The target is a tetratricopeptide repeat protein from Acidobacteriota, possibly a single domain of it.

Target sequence: MLTQFLEQNPNDAFARYGLAMEYSNLGQTETALQQFSRLLELHPDYTNGYFMAAQTLAKAERNEEARAMLQKGLESARRTGNRHAQSEMQAMLDELS

Starting nanobody, numbered sequentially along the chain like the target: QVQLQESGGGLVQAGGSLRLSCAVSGSISRINSMGWYRQAPGKQREFVASITGGVLKVYRDSVKGRFTISRDNAKNTVYLQMNSLKPEDTAVYYCNARDSRASWGSPAGQYWGQGTQVTVSS

Modelled complex:
């Protein structure tokens, strides 16, 4: 179970991202966002974290907040040179307009 | 029961600054995120800023660089520092808080304050 793994490996980005995604898929919006916030505190350039946090927010009909999260994600993508993530997040940003 | 109380609103000249505070009281151990929304006359309430887990901050594009959200967990208070204010920032500002029960389609776990008026004159 990811929670038990994270007790022993609290800084593991992949496991924390997976846990956040599980909560998002269950519709537990705030719990998912708490895990994304922990992930991004420890790994501020984990670009997919911003993207999936934005999708979690959009699924909860918090579209303005999702747009703001995508802007942070685009900054992360620029810092890391990730042109694919830039394109994906820009597309989502355009869809939320 | 959770109660939110905003303070710090008022009248200010364009270019000026204000600091809004929102104190949270009651059964608050589970509050995960807090934020600010605003509503001008004749317009819909709009997102201004939020802070999740005390660290993840996001801003409406039109206020980014001018407004700063922060949270004092010891006082269970969120702040909005508003600099370089413009007449377009004139609105009633509402504090919002969400605990782990908050989800779309449910009012459980979401809390609103009564609002504080901010008026920016030119």
């Amino acid at each position: 179970m990811l929670t038990q793994f994270l007790e022993q490996n609290p800084n593991d980005a992949f496991a924390r991202y997976g846990l956040a995604m599980e909560y998002s898929n269950l519709g537990q919006t705030e719990t998912a966002l708490q895990q994304f916030s922990r992930l991004l505190e420890l790994h501020p350039d984990y670009t997919n974290g911003y993207f999936m946090a934005a999708q979690t927010l959009a699924k909860a009909e918090r579209n303005e907040e999702a747009r703001a999260m995508l802007q942070k994600g685009l900054e992360s993508a620029r810092r890391t040179g990730n042109r694919h993530a830039q394109s994906e997040m820009q597309a989502m940003l355009d869809e939320l307009s | 029961q959770v109660q939110l109380q905003e303070s710090g609103g008022g009248l200010v000249q364009a270019g000026g600054s204000l600091r809004l505070s929102c104190a949270v009281s009651g059964s608050i151990s589970r509050i995960n995120s807090m934020g600010w929304y605003r509503q001008a006359p004749g317009k819909q309430r709009e997102f201004v800023a939020s802070i999740t887990g005390g660290v993840l901050k996001v801003y409406r594009d039109s206020v980014k660089g001018r407004f700063t959200i922060s949270r004092d967990n010891a006082k269970n208070t969120v702040y909005l520092q508003m600099n370089s204010l413009k007449p377009e920032d004139t609105a009633v500002y509402y504090c919002n808080a969400r605990d782990s029960r908050a989800s779309w389609g449910s009012p459980a776990g979401q809390y609103w304050g009564q609002g504080t008026q901010v008026t920016v004159s030119s």

Nothing here was measured: all structures and effects on binding are predictions.

What happens if the binder takes Val55Ile and Ser103Ala together? Val55, in CDR2, rests against target Glu41, while Ser103, in CDR3, grazes target Gly27 and Thr29.

Result: Predicted affinity is much lower, and the starting design remains the baseline. Both new residues keep the old contacts, and binder Thr52 trades packing on target Ser37 for a backbone hydrogen bond. These small changes do not explain the loss.

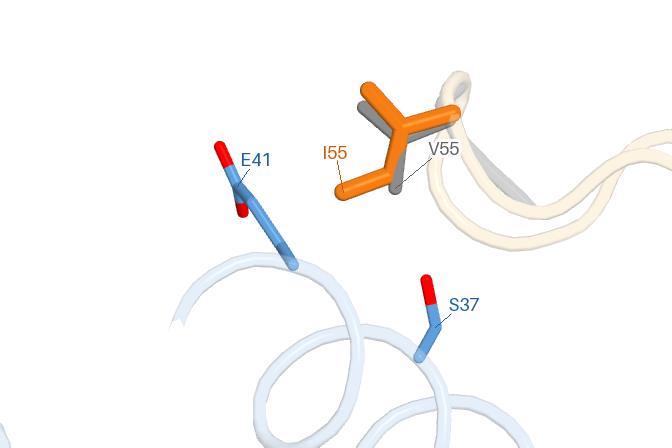
Val55Ile beside target Ser37 and Glu41, with the old side chain gray, the new one orange and target residues blue. Throughout, dashed lines are the polar contacts of just the one model drawn; the description keeps to bonds found in a majority of the models.

How does the binder respond to Asn32Phe with Arg98Gln? Asn32, in CDR1, hydrogen-bonds to target Glu30, including its backbone, and leans on Gln34. Arg98, in CDR3, lies against target Glu30 and the like-charged Arg62.

Result: The pair is predicted to be strongly deleterious. The variant has no reliable docking position. Phenylalanine cannot make asparagine's side-chain hydrogen bonds, and glutamine removes a positive charge beside Glu30, so either swap could be responsible.

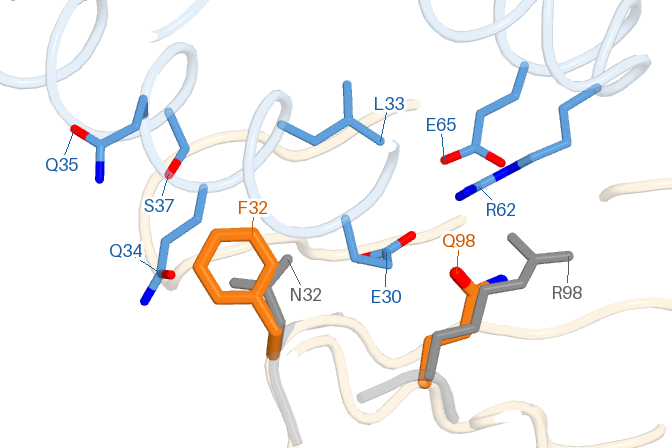
Asn32Phe and Arg98Gln laid onto the earlier pose, near target Glu30, Gln34 and Arg62.

What about Thr52Leu alone? This CDR2 threonine sits against target Leu33 and Ser37.

Result: Predicted affinity is higher, making this the new baseline. Leu52 forms a backbone hydrogen bond to target Ser37. Binder Val55 now reaches Ser37 too, and binder Ser100 gains a backbone hydrogen bond to target Thr31, although binder Leu56 and Val58 lose target Leu40 and Met69, respectively. A larger nonpolar residue may seat the loop better against this helix.

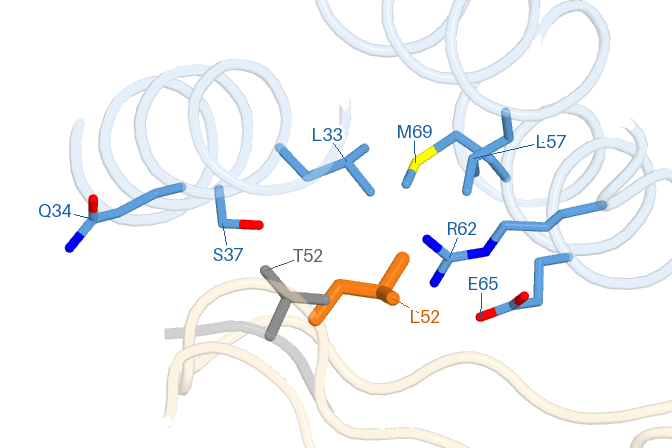
Thr52Leu among target Leu33, Gln34 and Ser37.

What do Ser33Lys and Arg98Phe do? Binder Ser33, in CDR1, hydrogen-bonds to target Glu30, which Arg98 also touches, along with Arg62.

Result: The predicted effect is strongly negative, and the complex cannot be modelled with confidence. Lysine would complement Glu30 in charge but may be too long for serine's place. Losing the arginine could matter just as much.

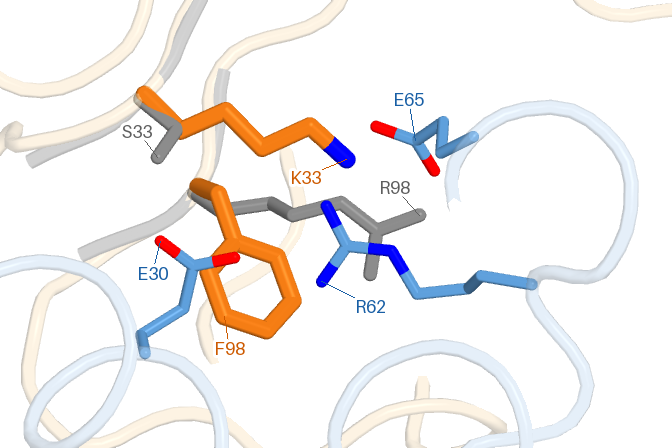
Ser33Lys and Arg98Phe laid onto the earlier pose, near target Glu30, Arg62 and Glu65.

How do Ser50Ile and Asp99Glu fare? Ser50, in CDR2, hydrogen-bonds to target Glu65, and Asp99, in CDR3, only brushes target Glu30.

Result: Predicted affinity falls far below the baseline. Ile50 presses on Glu65 without bonding, Glu99 stays peripheral, and binder Asn32 gains a hydrogen bond to target Gln34. Covering a carboxylate with hydrocarbon while removing its partner is a plausible cost, though the swaps are not separated.

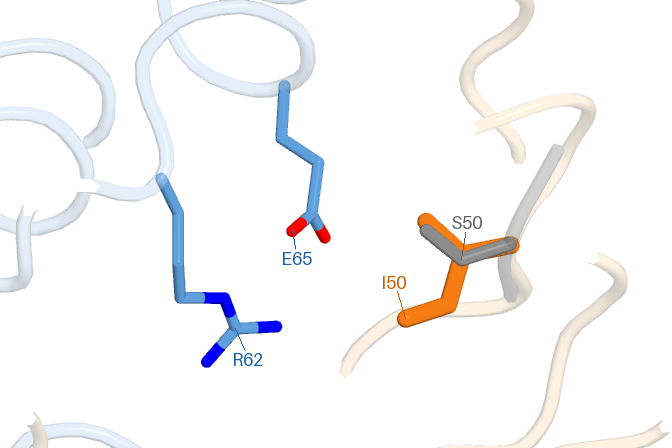
Ser50Ile beside target Arg62 and Glu65.

What follows from Gly53Ala with Ser100Asp? Gly53, in CDR2, skims target Leu33, Gln34 and Ser37. Ser100, in CDR3, has the backbone hydrogen bond to target Thr31.

Result: This variant is predicted to be deleterious. Ala53 settles against Gln34, but Asp100 loses the Thr31 bond and sits loosely by target Glu30. Repulsion between the two acids, or the loss of glycine's flexibility, may be the cause.

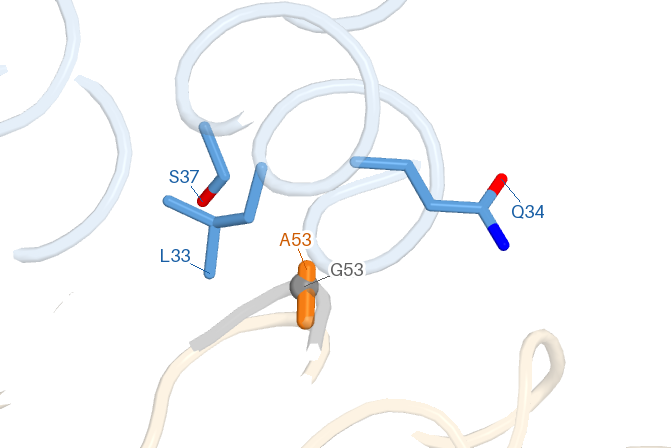
Gly53Ala beside target Leu33, Gln34 and Ser37.

And Ser33Leu with Arg98Ser? Both original binder residues meet target Glu30, the serine through a hydrogen bond, and the arginine also touches target Arg62.

Result: Predicted affinity is far lower, with no dependable binding mode. Glu30 may miss both the hydroxyl and the nearby positive charge. All three swaps of Arg98 ease the like-charge pairing with Arg62 without any net gain, but each has a companion swap.

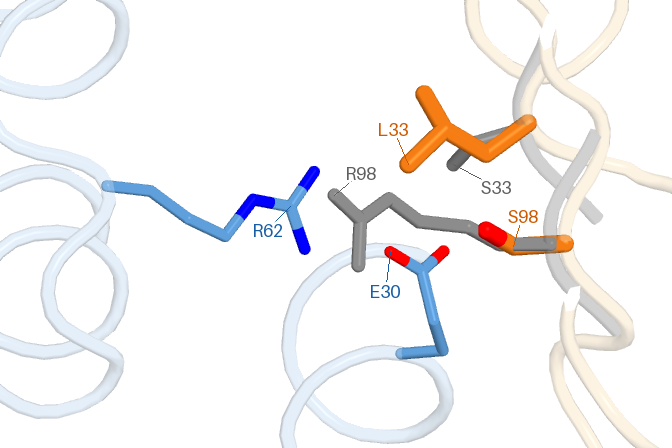
Ser33Leu and Arg98Ser laid onto the earlier pose, near target Glu30 and Arg62.

What if Ser33Leu is paired with Val55Ala instead? Binder Ser33 bonds to target Glu30, and Val55 covers target Ser37 and Glu41.

Result: Here too the predicted effect is strongly negative and the placement uncertain. Arg98 is intact, which adds suspicion to Leu33, a side chain unable to hydrogen-bond. Alanine also offers less packing surface than valine, so the blame remains open.

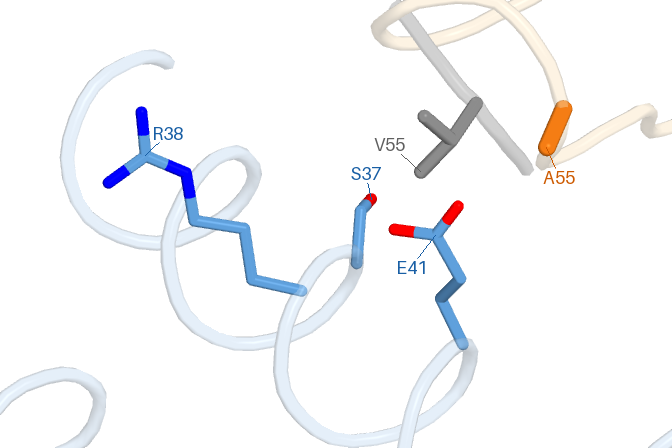
Val55Ala laid onto the earlier pose, near target Ser37, Arg38 and Glu41.

What does Leu52Gln do? The binder's leucine engages target Ser37 through a backbone hydrogen bond.

Result: This single swap is predicted to be highly deleterious, leaving no trustworthy docked structure. Glutamine is similar in size but polar, which suggests that leucine's hydrophobic character matters.

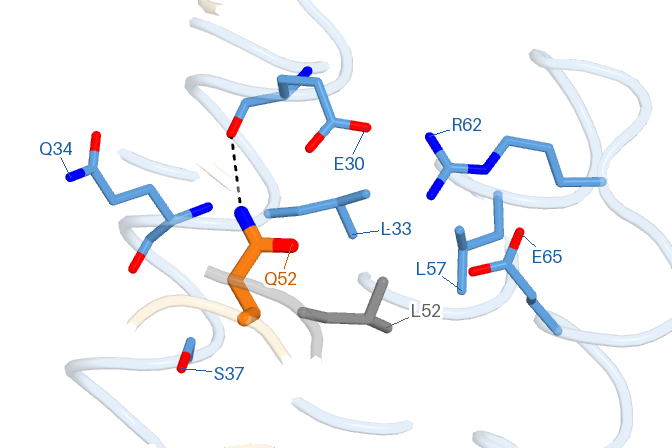
Leu52Gln with target Leu33, Ser37 and Glu65.

How about Ser100Leu and Ser103Arg, both in CDR3? Ser100 has its backbone bond to target Thr31, and Ser103 lies lightly along target Gly27, Gln28 and Thr29.

Result: The predicted effect is positive, and both swaps join the baseline. Leu100 keeps the Thr31 bond and adds packing against target Gln34, while Arg103 still only skirts the same target loop. The added packing is a likely contributor, but neither swap is tested alone.

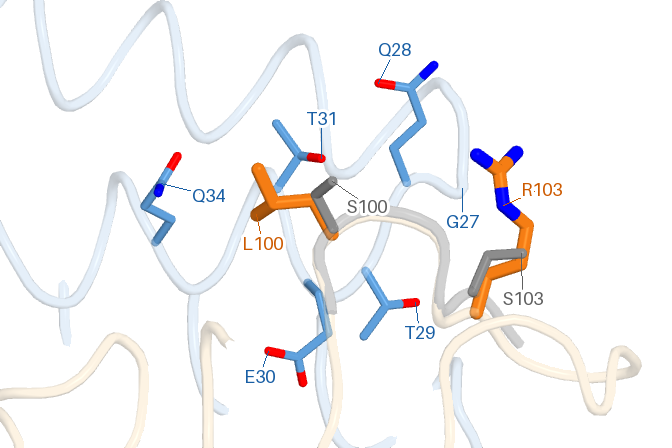
Ser100Leu and Ser103Arg along target Gly27 to Thr31 and Gln34.

What comes of Ser33Thr? The binder's serine hydrogen-bonds to target Glu30.

Result: The swap is predicted to be neutral and is not kept. Threonine makes the same bond, so a small hydroxyl-bearing side chain seems to serve, with room for an extra methyl.

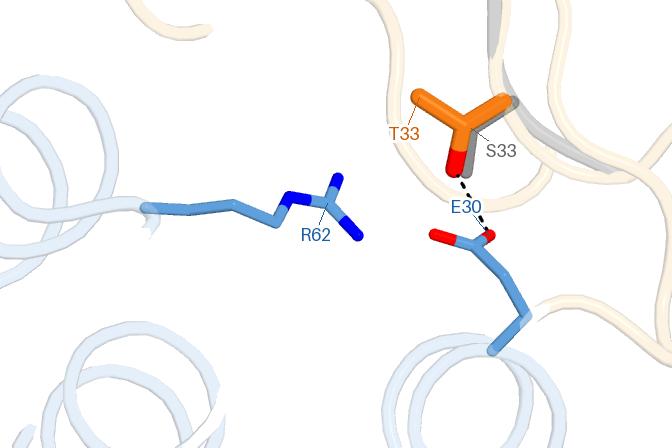
Ser33Thr beside target Glu30 and Arg62.

Does Lys57Thr make a difference? This CDR2 lysine has only glancing contact with target Lys72.

Result: Predicted affinity is essentially unchanged, so the baseline stands. Thr57 removes a positive charge and gains a backbone hydrogen bond to Lys72, but such a bond may be worth little where water can compete.

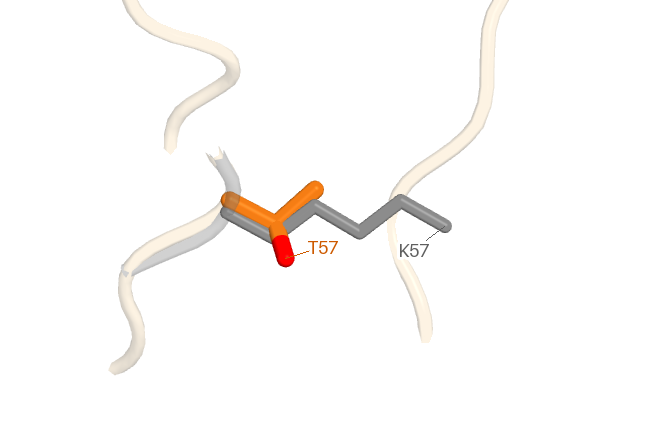
Lys57Thr, with no target residue close enough to draw.

What is the effect of Tyr59Val? The tyrosine, in CDR2, just reaches target Ala68.

Result: The predicted effect is negligible, and tyrosine stays. Val59 is equally peripheral. Binder Val58 regains target Met69 and binder Arg98 forms a salt bridge with target Glu65, while binder Leu100 loses its Thr31 bond. These changes may cancel.

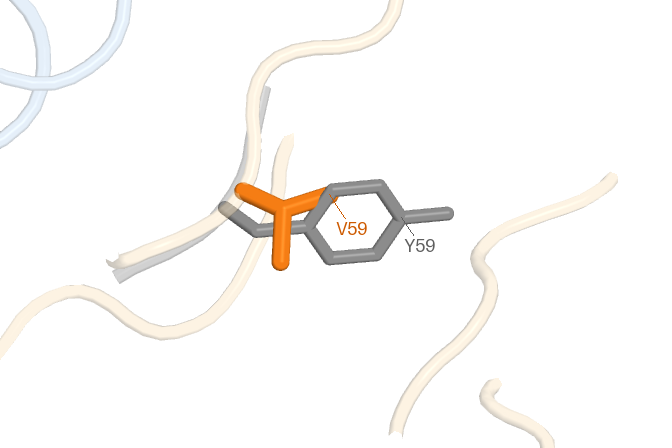
Tyr59Val, with no target residue near enough to show.

How does Leu52Gln behave now that CDR3 has changed? Binder Leu52 still has its backbone bond to target Ser37.

Result: Predicted affinity again drops steeply. Gln52 hydrogen-bonds to target Glu65 and the binder shifts, breaking the bonds from its Tyr37 to Glu65 and its Leu100 to Thr31. The amide may find a partner at the expense of the surrounding fit.

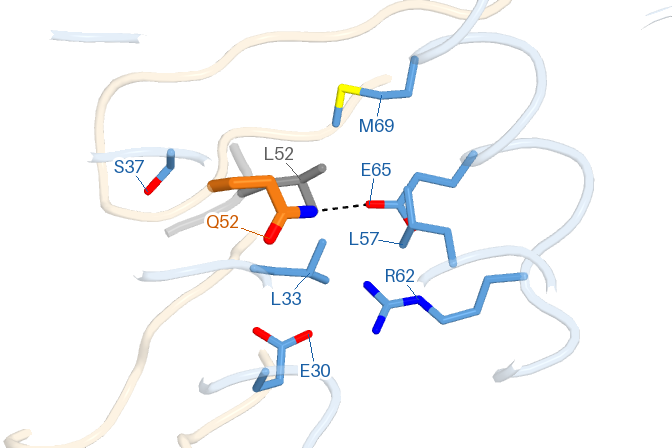
Leu52Gln among target Leu33, Ser37, Arg62 and Glu65.

What happens with Val58Tyr? This CDR2 valine rests on target Ala68.

Result: Tyrosine is predicted to be strongly deleterious. The binder docks differently, with Tyr58 hydrogen-bonding to target Glu88 and lying against Ala91, Met92 and Glu95. The ring is probably too bulky for the original site, and its new contacts do not compensate.

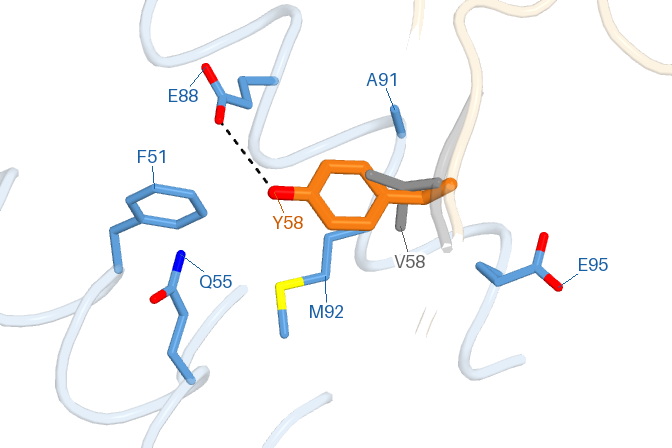
Val58Tyr near target Glu88, Ala91, Met92 and Glu95, with the old binder laid onto the new pose.

What about Val58Leu with Ser106Asp? Binder Val58 touches target Ala68, while Ser106, in CDR3, has no consistent contact.

Result: The pair is predicted to be beneficial and enters the baseline. Leu58 spans target Glu65, Ala68, Met69 and Lys72, whereas Asp106 makes no lasting contact. Fuller packing by leucine is the likelier reason, though it is not isolated. Binder Leu52 loses its Ser37 bond, so that bond appears dispensable.

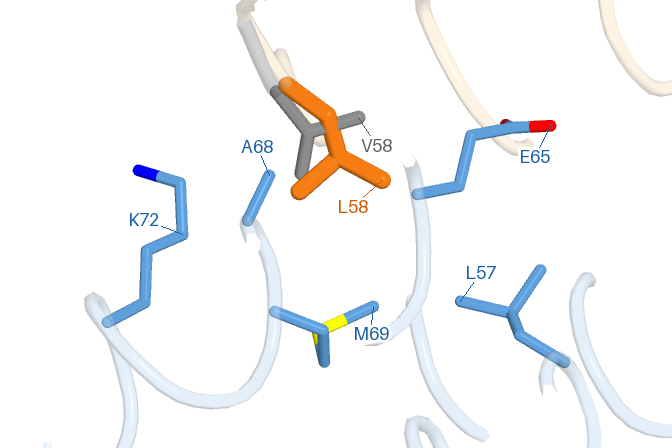
Val58Leu against target Glu65, Ala68, Met69 and Lys72.

How do Ser33Asn and Leu58Phe compare? Binder Ser33 bonds to target Glu30, and Leu58 lies across target Glu65, Ala68, Met69 and Lys72.

Result: Predicted affinity is much lower. Asn33 bonds to Glu65 instead of Glu30. Phe58 loses Glu65, and binder Leu56 loses Met69 and Lys72, despite added packing by binder Asn32 and Leu52. The redirected bond, crowding by the ring, or both could account for it.

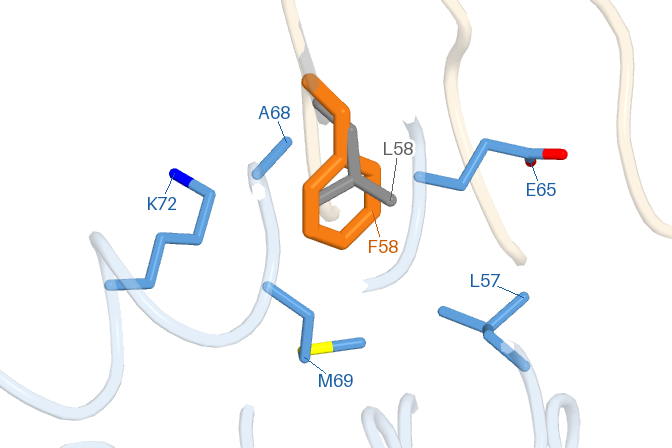
Leu58Phe beside target Glu65, Ala68, Met69 and Lys72.

The best design carries Thr52Leu, Val58Leu, Ser100Leu, Ser103Arg and Ser106Asp. Its predicted affinity is far higher than that of the start, and its interface is modelled with confidence.

Final sequence: QVQLQESGGGLVQAGGSLRLSCAVSGSISRINSMGWYRQAPGKQREFVASILGGVLKLYRDSVKGRFTISRDNAKNTVYLQMNSLKPEDTAVYYCNARDLRARWGDPAGQYWGQGTQVTVSS

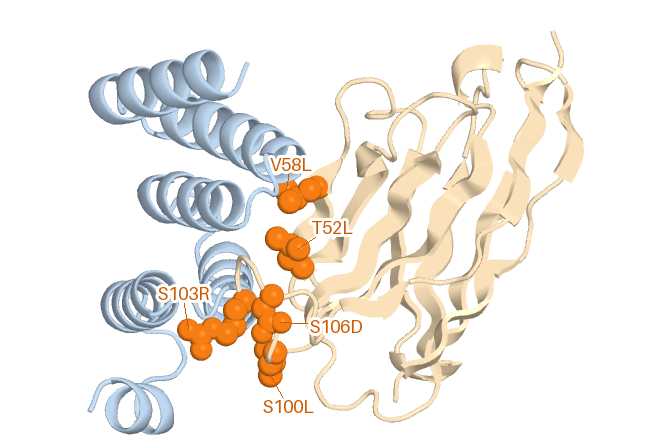
The final complex, with the target pale blue, the binder pale orange and the changed side chains as orange spheres.

So what does this target want? The predictions favor precise polar partners for its glutamates. Target Glu30 takes hydrogen bonds from binder Asn32, a small hydroxyl side chain at 33 and the backbone of Ala102. Target Glu65 pairs with binder Tyr37, Ser50 and Arg98. In the framework, binder Phe47 and Arg60 hold target Glu64, and binder Lys64 bridges to target Glu75.

Around this polar core, the predictions favor medium-sized aliphatic side chains: leucine at binder 52, Val55 and Leu56 by target Ser37, Leu58 over target Ala68 and Met69, and Leu100 against target Gln34. At the edge, binder Arg103 bonds to the backbone of target Leu26 and binder Trp104 rests on target Ala60, while binder positions 57 and 59 appear tolerant.

The clearest things to avoid, by prediction, are glutamine at binder 52 and tyrosine at 58. Paired swaps also argue, less firmly, against phenylalanine at 58, an acid at 100, anything larger than threonine at 33, and replacing Asn32, Ser50, Val55 or Arg98.